The target was a bacterial helix-turn-helix transcriptional regulator. Its site spanned helices and adjoining loops, with a mixture of charged, polar and hydrophobic side chains.

Target sequence: MDKEKLLKKFGEKVKLKRAELKLSQEELAFKCGFDRTYISLVERGLRNTSLSNLSILAEGLNTTISSLTEDL

The binder was an antibody Fv, which began as: VH: QVQLQQSGAELVRPGTSVKISCKASGYIRRVPIIGWVKQRPGHGLEWIGDIDRNNGDTNYNEKFKGKATLTADTSSSTAYMQLSSLTSEDSAVYFCATEYRYGQYWGQGTTLTVSS VL: DIQMTQSSSSFSVSLGDRTTITCKASEDIGQDLAWFQQKPGNAPRLLISGAATLQTGVPSRFSGSGSGKDYTLSITSLQTEDVATYYCQQDYSIRFTFGGGTKLEIK

The predicted pose of the binder on its target:
């Protein structure tokens, strides 16, 4: 899978999960201990999330790494 | 809270290299990105690049590719910026910065003077 | 890279006045715009993120607005402590860029 396409698919999934929880990017960033810019760039496929950061992001989205990475 | 402590001022000769450190302390588990900013008198702020200290990914301003090299040491919670082939144009104050929750945290700045 | 232009390099203003600082992006940045305040000898201080989101501890006399390419920072009642240089920054692209800065001075 092309890295850019993978990161964009992942970012879209993060965005959808956040929207389901009715969270702003700022609210998700607060939950995760990130800033809004990091969340924004991840959602647009411009940051490559480490496994550690992925775990934190899944917590903030009330889900699991498995669910968040499903069908990528 | 996060605190960023930078290494001290440097006075160096042209053509040499320098390595500036930025040590993070406090609640650093979730602070992934350390950014670097250059400020020369009369030239405002320039973003140099950033590093994700968890996976080592870097992004550079094109103007600083080949000039700046960003690294991080997770065991000491320290990010580094090396500036190579120094000229008088590199004389500036350099800041490291990071983002944590709703806040931004900046180092105190490191003054670099390149004197022929 | 996305260029950020602050058309005025400095303003002379009276205490208590309303003032605005403008910032123009070379392309649409989707409101991914931050405003910083910097006083001599200090690191920059984030005032506003996301074009309009006021940061904790920033006085309510500061506000931000704009969309697309055009953004504005407003100070509704200038105080002595607001004398500083103000920078915009886009954080839309991975390669962040700053505006050239606008210095506020007292008449």
């Amino acid at each position: 899978m092309d890295k850019e396409k993978l990161l964009k698919k992942f970012g879209e999934k993060v965005k959808l999960k956040r929207a389901e929880l009715k969270l702003s990017q700022e609210e998700l960033a607060f939950k995760c201990g990130f800033d809004r810019t990091y969340i924004s760039l991840v959602e647009r496929g411009l940051r490559n999330t480490s496994l550690s950061n992925l775990s934190i992001l899944a917590e903030g989205l009330n889900t699991t790494i498995s669910s968040l990475t499903e069908d990528l | 809270q996060v605190q960023l402590q930078q290494s001290g001022a440097e006075l160096v000769r042209p053509g040499t290299s320098v390595k500036i450190s930025c040590k993070a302390s406090g609640y650093i588990r979730r602070v992934p990105i350390i950014g670097w900013v250059k400020q020369r008198p009369g030239h405002g702020l320039e973003w140099i690049g950033d590093i994700d200290r968890n996976n080592g990914d870097t992004n550079y301003n094109e103007k600083f590719k080949g000039k700046a090299t960003l690294t991080a040491d997770t065991s000491s919670s320290t990010a580094y910026m090396q500036l190579s082939s120094l000229t008088s144009e590199d004389s500036a104050v350099y800041f490291c910065a990071t983002e944590y929750r709703y806040g931004q945290y900046w180092g105190q700045g490191t003054t670099l003077t390149v004197s022929s | 890279d996305i260029q950020m232009t602050q058309s005025s390099s400095s303003f002379s203003v009276s205490l208590g006045d309303r003032t605005t600082i403008t910032c123009k992006a070379s392309e649409d940045i989707g409101q991914d715009l931050a405003w910083f305040q910097q006083k001599p000898g200090n690191a920059p201080r984030l005032l506003i993120s996301g074009a309009a989101t006021l940061q904790t501890g920033v006085p309510s006399r500061f506000s931000g607005s704009g969309s697309g390419k055009d953004y504005t920072l407003s100070i509704t009642s200038l105080q002595t402590e607001d004398v500083a240089t103000y920078y915009c920054q886009q954080d839309y692209s991975i390669r962040f860029t700053f505006g050239g800065g606008t210095k506020l001075e007292i008449k």

Residues are numbered sequentially along each chain, not by an antibody convention. Every structure and binding outcome here was computed, and nothing was measured. Each variant was made from, and compared with, the best design so far, called the parent. The starting design had no reliably predicted position on the target.

## Variant 1: heavy-chain 99

Heavy-chain Glu99→Arg, in CDR-H3, left predicted binding about the same. Neither version could be placed confidently on the target, so the charge reversal had no contacts to interpret. It was not kept.

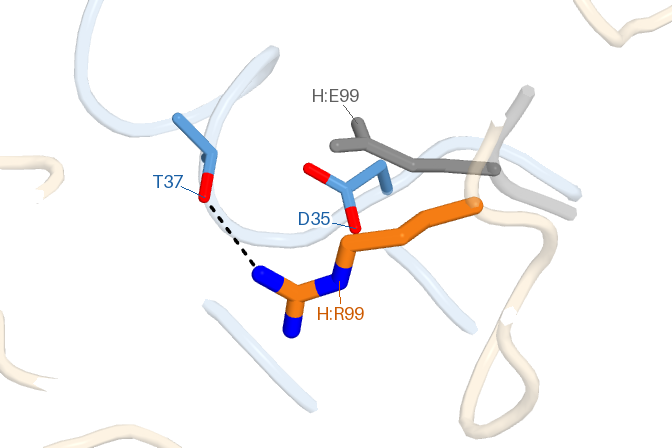
Heavy-chain Glu99→Arg, with the old side chain gray, the new one orange, and target Asp35 and Thr37 blue. In every panel, a dashed line is a polar contact in that particular model; the description keeps to bonds found in a majority of the models.

## Variant 2: heavy-chain 30

Predicted binding was essentially unchanged by heavy-chain Arg30→Tyr in CDR-H1. Trading a charge for an aromatic ring left the binding geometry uncertain, and Arg30 stayed.

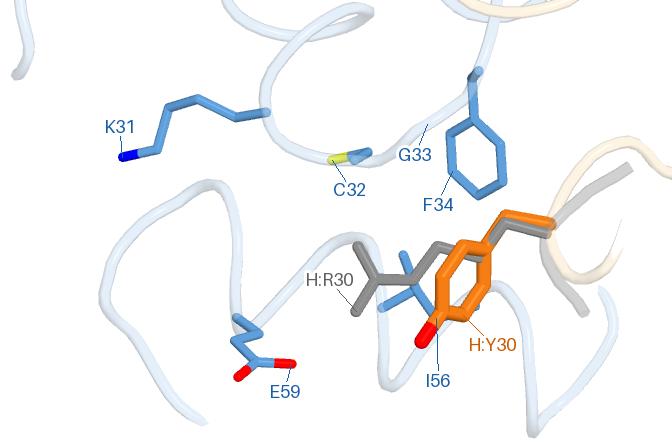
Heavy-chain Arg30→Tyr, with target Lys31 to Phe34, Ile56 and Glu59.

## Variant 3: light-chain 53

Light-chain Thr53→His, in CDR-L2, gave weaker predicted binding. With no dependable complex before or after, contacts could not explain the loss. The starting design remained the parent.

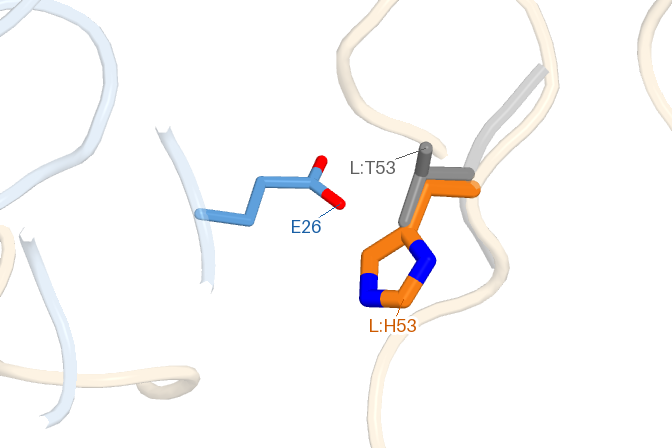
Light-chain Thr53→His, with target Glu26.

## Variant 4: heavy-chain 54

With heavy-chain Asn54→Ser, in CDR-H2, predicted binding was stronger. The antibody now took a well-defined position, with the serine hydrogen-bonded to target Ser50 and Asn53. Serine is shorter than asparagine and probably fitted this polar patch more easily. This variant became the parent.

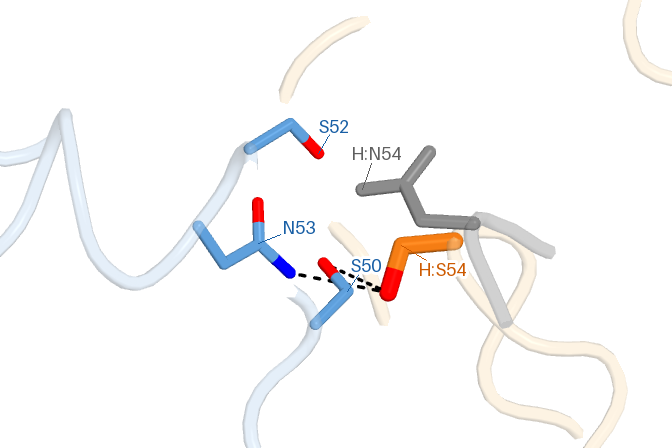
Heavy-chain Asn54→Ser, with target Ser50, Ser52 and Asn53.

## Variant 5: heavy-chain 50

Heavy-chain Asp50→Val, also in CDR-H2, made predicted binding much weaker. The aspartate had formed a salt bridge with target Arg47, which nonpolar valine could not replace. The complex became uncertain again, suggesting that this charge pair helped anchor it. Asp50 was retained.

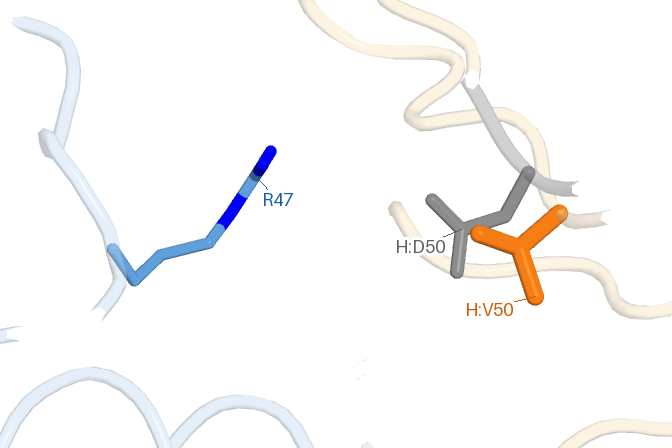
Heavy-chain Asp50→Val, with target Arg47.

## Variant 6: heavy-chain 99

Heavy-chain Glu99→Arg, now made on the parent carrying Ser54, strengthened predicted binding. Glutamate had rested against target Asp35, bringing two negative charges together. Arginine still lay against Asp35 and added a hydrogen bond to target Thr37, while heavy-chain Arg101 gained a backbone-to-backbone hydrogen bond with target Phe34.

Relief of the repulsion and the new bonds plausibly explained the gain, and Arg99 was carried forward. The same mutation had been neutral earlier, perhaps because it could help only once the antibody was seated.

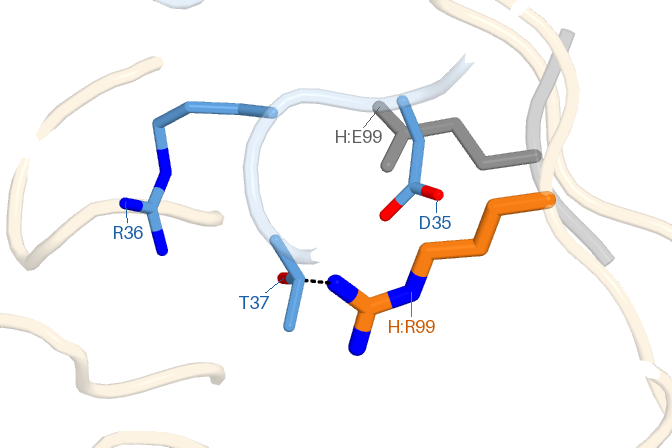
Heavy-chain Glu99→Arg, with target Asp35, Arg36 and Thr37.

## Variant 7: light-chain 32

Predicted binding weakened with light-chain Asp32→Tyr in CDR-L1. Aspartate had made salt bridges to target Arg36 and Arg44. Tyrosine instead hydrogen-bonded to target Gln25 and Ser40 and leaned on Arg36 and Ser40. Elsewhere, light-chain Ile94 gained contact with target Leu41, but light-chain Asp91 lost its salt bridge to Arg36. The new contacts apparently did not repay the lost charge pairs, so Asp32 stayed.

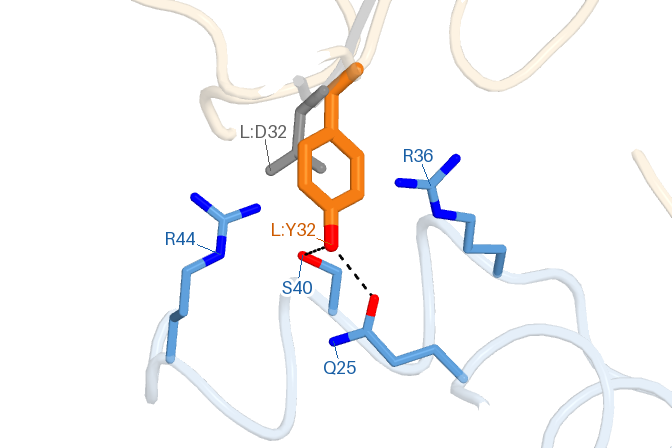
Light-chain Asp32→Tyr, with target Gln25, Arg36, Ser40 and Arg44.

## Variant 8: heavy-chain 99

Heavy-chain Arg99→Leu sharply weakened predicted binding. Arginine had contacted target Asp35 and hydrogen-bonded to Thr37, whereas leucine yielded no reliable complex. Even glutamate had allowed one once heavy-chain Ser54 was present, so the likely problem was a nonpolar side chain in polar surroundings. The parent kept Arg99.

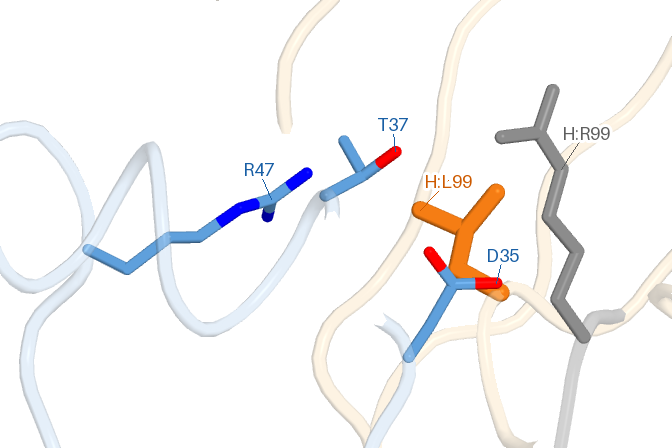
Heavy-chain Arg99→Leu, with target Asp35, Thr37 and Arg47.

## Variant 9: light-chain 91

After light-chain Asp91→Tyr, in CDR-L3, predicted binding was far weaker. Aspartate had formed a salt bridge with target Arg36 and sat against Thr37, hydrogen-bonding to it. With tyrosine, the antibody had no clear placement, possibly because a bulky neutral ring did not suit a spot occupied by a small acid. The mutation was dropped.

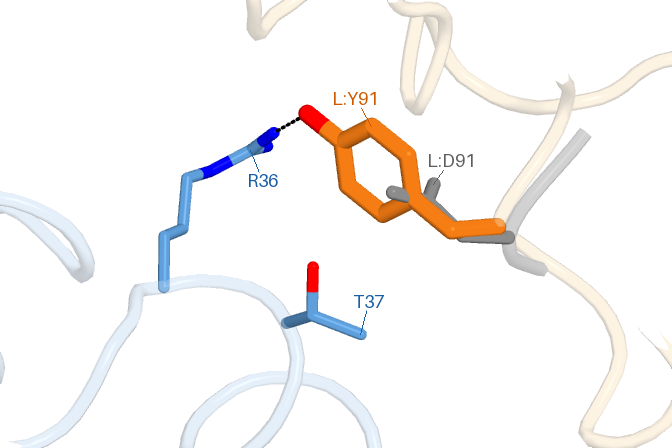
Light-chain Asp91→Tyr, with target Arg36 and Thr37.

## Variant 10: heavy-chain 102

Heavy-chain Tyr102→Arg, in CDR-H3, made predicted binding much stronger. Tyrosine had rested on target Phe30. Arginine instead lay against target Glu26 and formed a salt bridge with it, and light-chain Asp32 gained a hydrogen bond to target Ser40. A long, positive side chain reaching an acid was apparently worth more here than the aromatic contact. This variant became the parent.

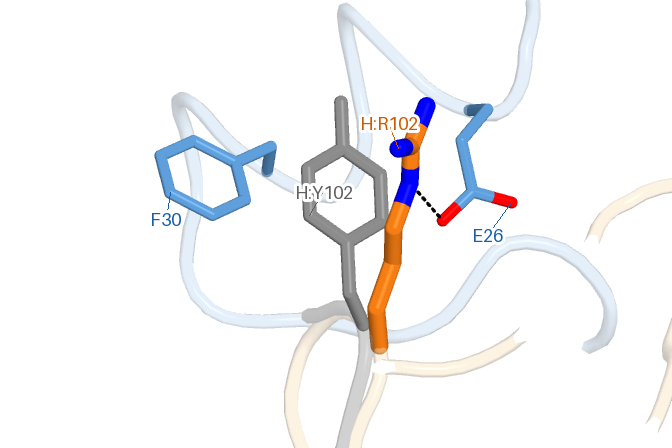
Heavy-chain Tyr102→Arg, with target Glu26 and Phe30.

## Variant 11: light-chain 53

Light-chain Thr53→Ile made no appreciable difference to predicted binding. Threonine had only grazed target Glu26, and isoleucine made fuller contact. A hydrocarbon side chain probably had little to gain against a charged residue, and Thr53 was kept.

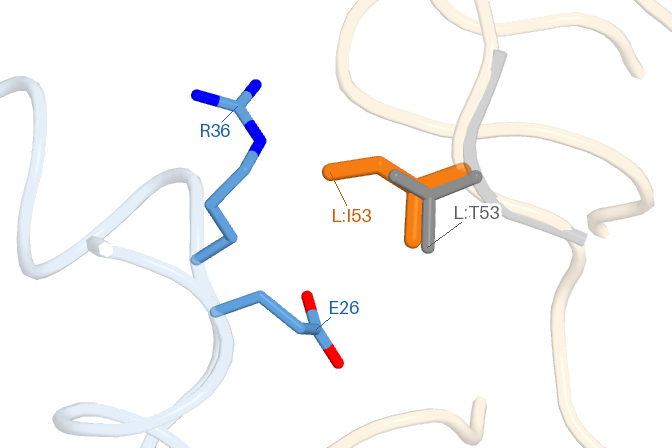
Light-chain Thr53→Ile, with target Glu26 and Arg36.

## Variant 12: heavy-chain 32

Heavy-chain Pro32→Asn, in CDR-H1, led to weaker predicted binding. Proline had nestled against target Phe34 and Tyr38, and asparagine exchanged this for a hydrogen bond to target Asn53. Heavy-chain Arg30 gained contacts with target Gly33 and Ile56 and a hydrogen bond to the Cys32 backbone, while heavy-chain Ser54 lost its bond to target Ser50. Proline's fit against the aromatic rings, together with that lost bond, seemed to outweigh the additions. Pro32 stayed.

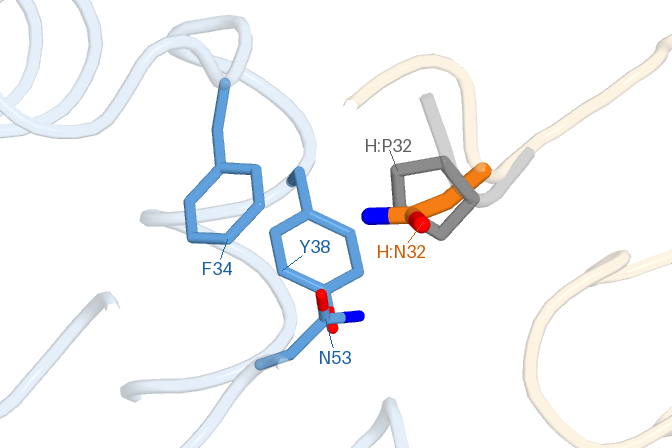
Heavy-chain Pro32→Asn, with target Phe34, Tyr38 and Asn53.

## Variant 13: heavy-chain 100

Predicted binding was much weaker with heavy-chain Tyr100→His in CDR-H3. Tyrosine had lain on target Gly33, whereas histidine only brushed Gly33, Phe34 and Asp35. Heavy-chain Arg102 also lost its packing against target Glu26. Glycine leaves the backbone exposed, and the larger ring may have covered it better while steadying CDR-H3. Tyr100 was retained.

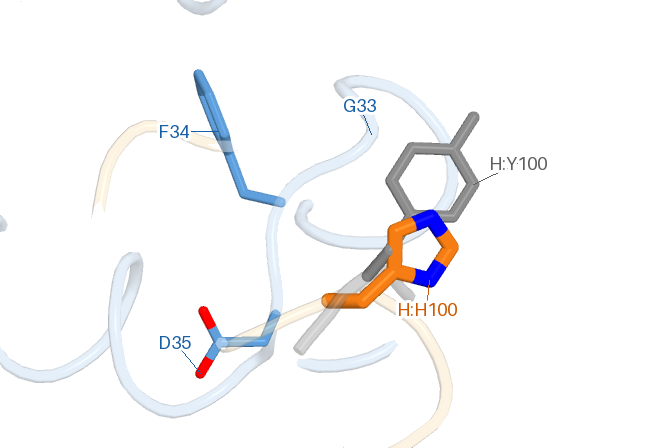
Heavy-chain Tyr100→His, with target Gly33, Phe34 and Asp35.

## Variant 14: light-chain 50

Light-chain Gly50→Arg, in CDR-L2, gave stronger predicted binding. Glycine had scarcely reached target Arg36, while arginine packed against it despite their like charges. Light-chain Asp32 lost its hydrogen bond to target Ser40 and its salt bridge to Arg44, and light-chain Asp91 lost its salt bridge to target Arg36. The added packing may have helped, but the contacts did not readily explain a net gain. This variant became the parent.

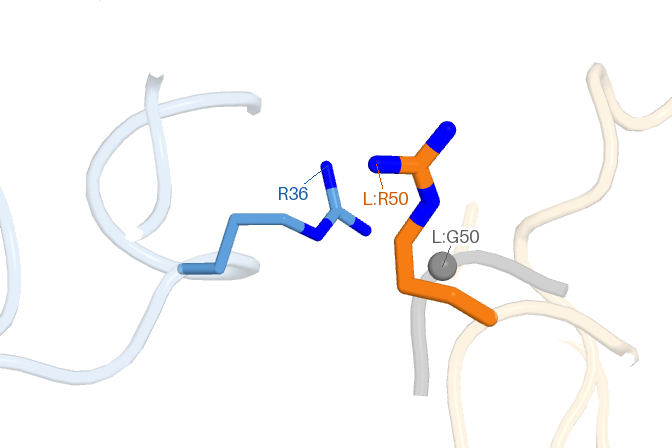
Light-chain Gly50→Arg, with target Arg36.

## Variant 15: heavy-chain 101

Heavy-chain Arg101→Met, in CDR-H3, greatly weakened predicted binding. Methionine preserved the packing against target Phe30 and Gly33 and the backbone-to-backbone bond with Phe34, but lost the hydrogen bond to the Phe30 backbone. That bond, and perhaps the positive charge, appeared to supply something that packing alone could not. Arg101 stayed.

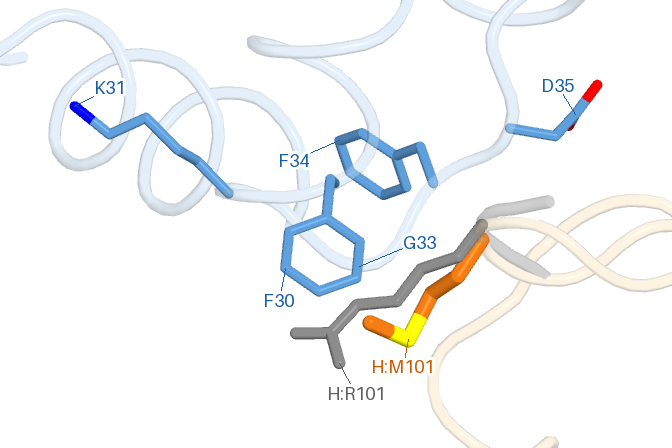
Heavy-chain Arg101→Met, with target Phe30, Lys31, Gly33, Phe34 and Asp35.

## The resulting design

The best design was variant 14, which carried heavy-chain Asn54→Ser, Glu99→Arg and Tyr102→Arg together with light-chain Gly50→Arg. Its predicted binding was far stronger than that of the starting design, and its interface was modelled with confidence.

Final sequence: VH: QVQLQQSGAELVRPGTSVKISCKASGYIRRVPIIGWVKQRPGHGLEWIGDIDRSNGDTNYNEKFKGKATLTADTSSSTAYMQLSSLTSEDSAVYFCATRYRRGQYWGQGTTLTVSS VL: DIQMTQSSSSFSVSLGDRTTITCKASEDIGQDLAWFQQKPGNAPRLLISRAATLQTGVPSRFSGSGSGKDYTLSITSLQTEDVATYYCQQDYSIRFTFGGGTKLEIK

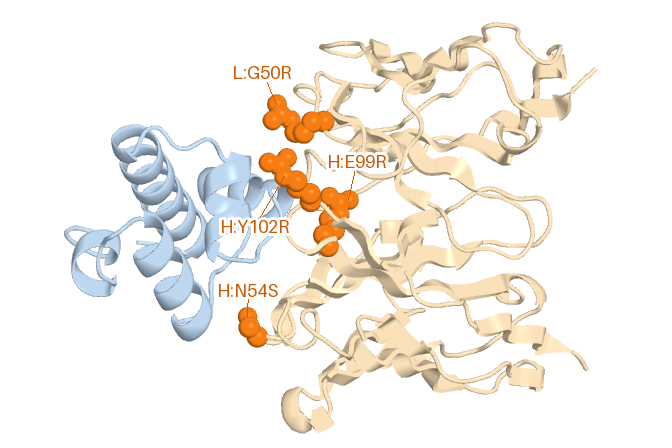
The whole final complex, with the target pale blue, the binder pale orange, and side chains that differ from the start as orange spheres.

## What the target wanted

In heavy-chain CDR-H3, the predictions favored arginine at 99 and 102, facing target Asp35 and Glu26 respectively. Between them, they favored a tyrosine ring at 100 over target Gly33 and an arginine at 101 that hydrogen-bonded to the target backbone. Elsewhere in the heavy chain, they preferred a small hydroxyl side chain at 54 for target Ser50 and Asn53, and proline at 32 against target Phe34 and Tyr38.

Acids were favored at heavy-chain 50, opposite target Arg47, and at light-chain 32 and 91, near target Arg36 and Thr37. Arginine was preferred to glycine at light-chain 50, although charge alone would not have suggested it. Heavy-chain Ile33 and Asn55 and light-chain Tyr92, Ile94 and Phe96 also contacted the target but were never varied.

The predictions argued against replacing the interface aspartates with hydrophobic or aromatic residues. They also disfavored an acidic or nonpolar side chain at heavy-chain 99, a smaller ring at 100, and the loss of a side-chain hydrogen-bond donor at 101. Additional contacts alone did not guarantee stronger predicted binding.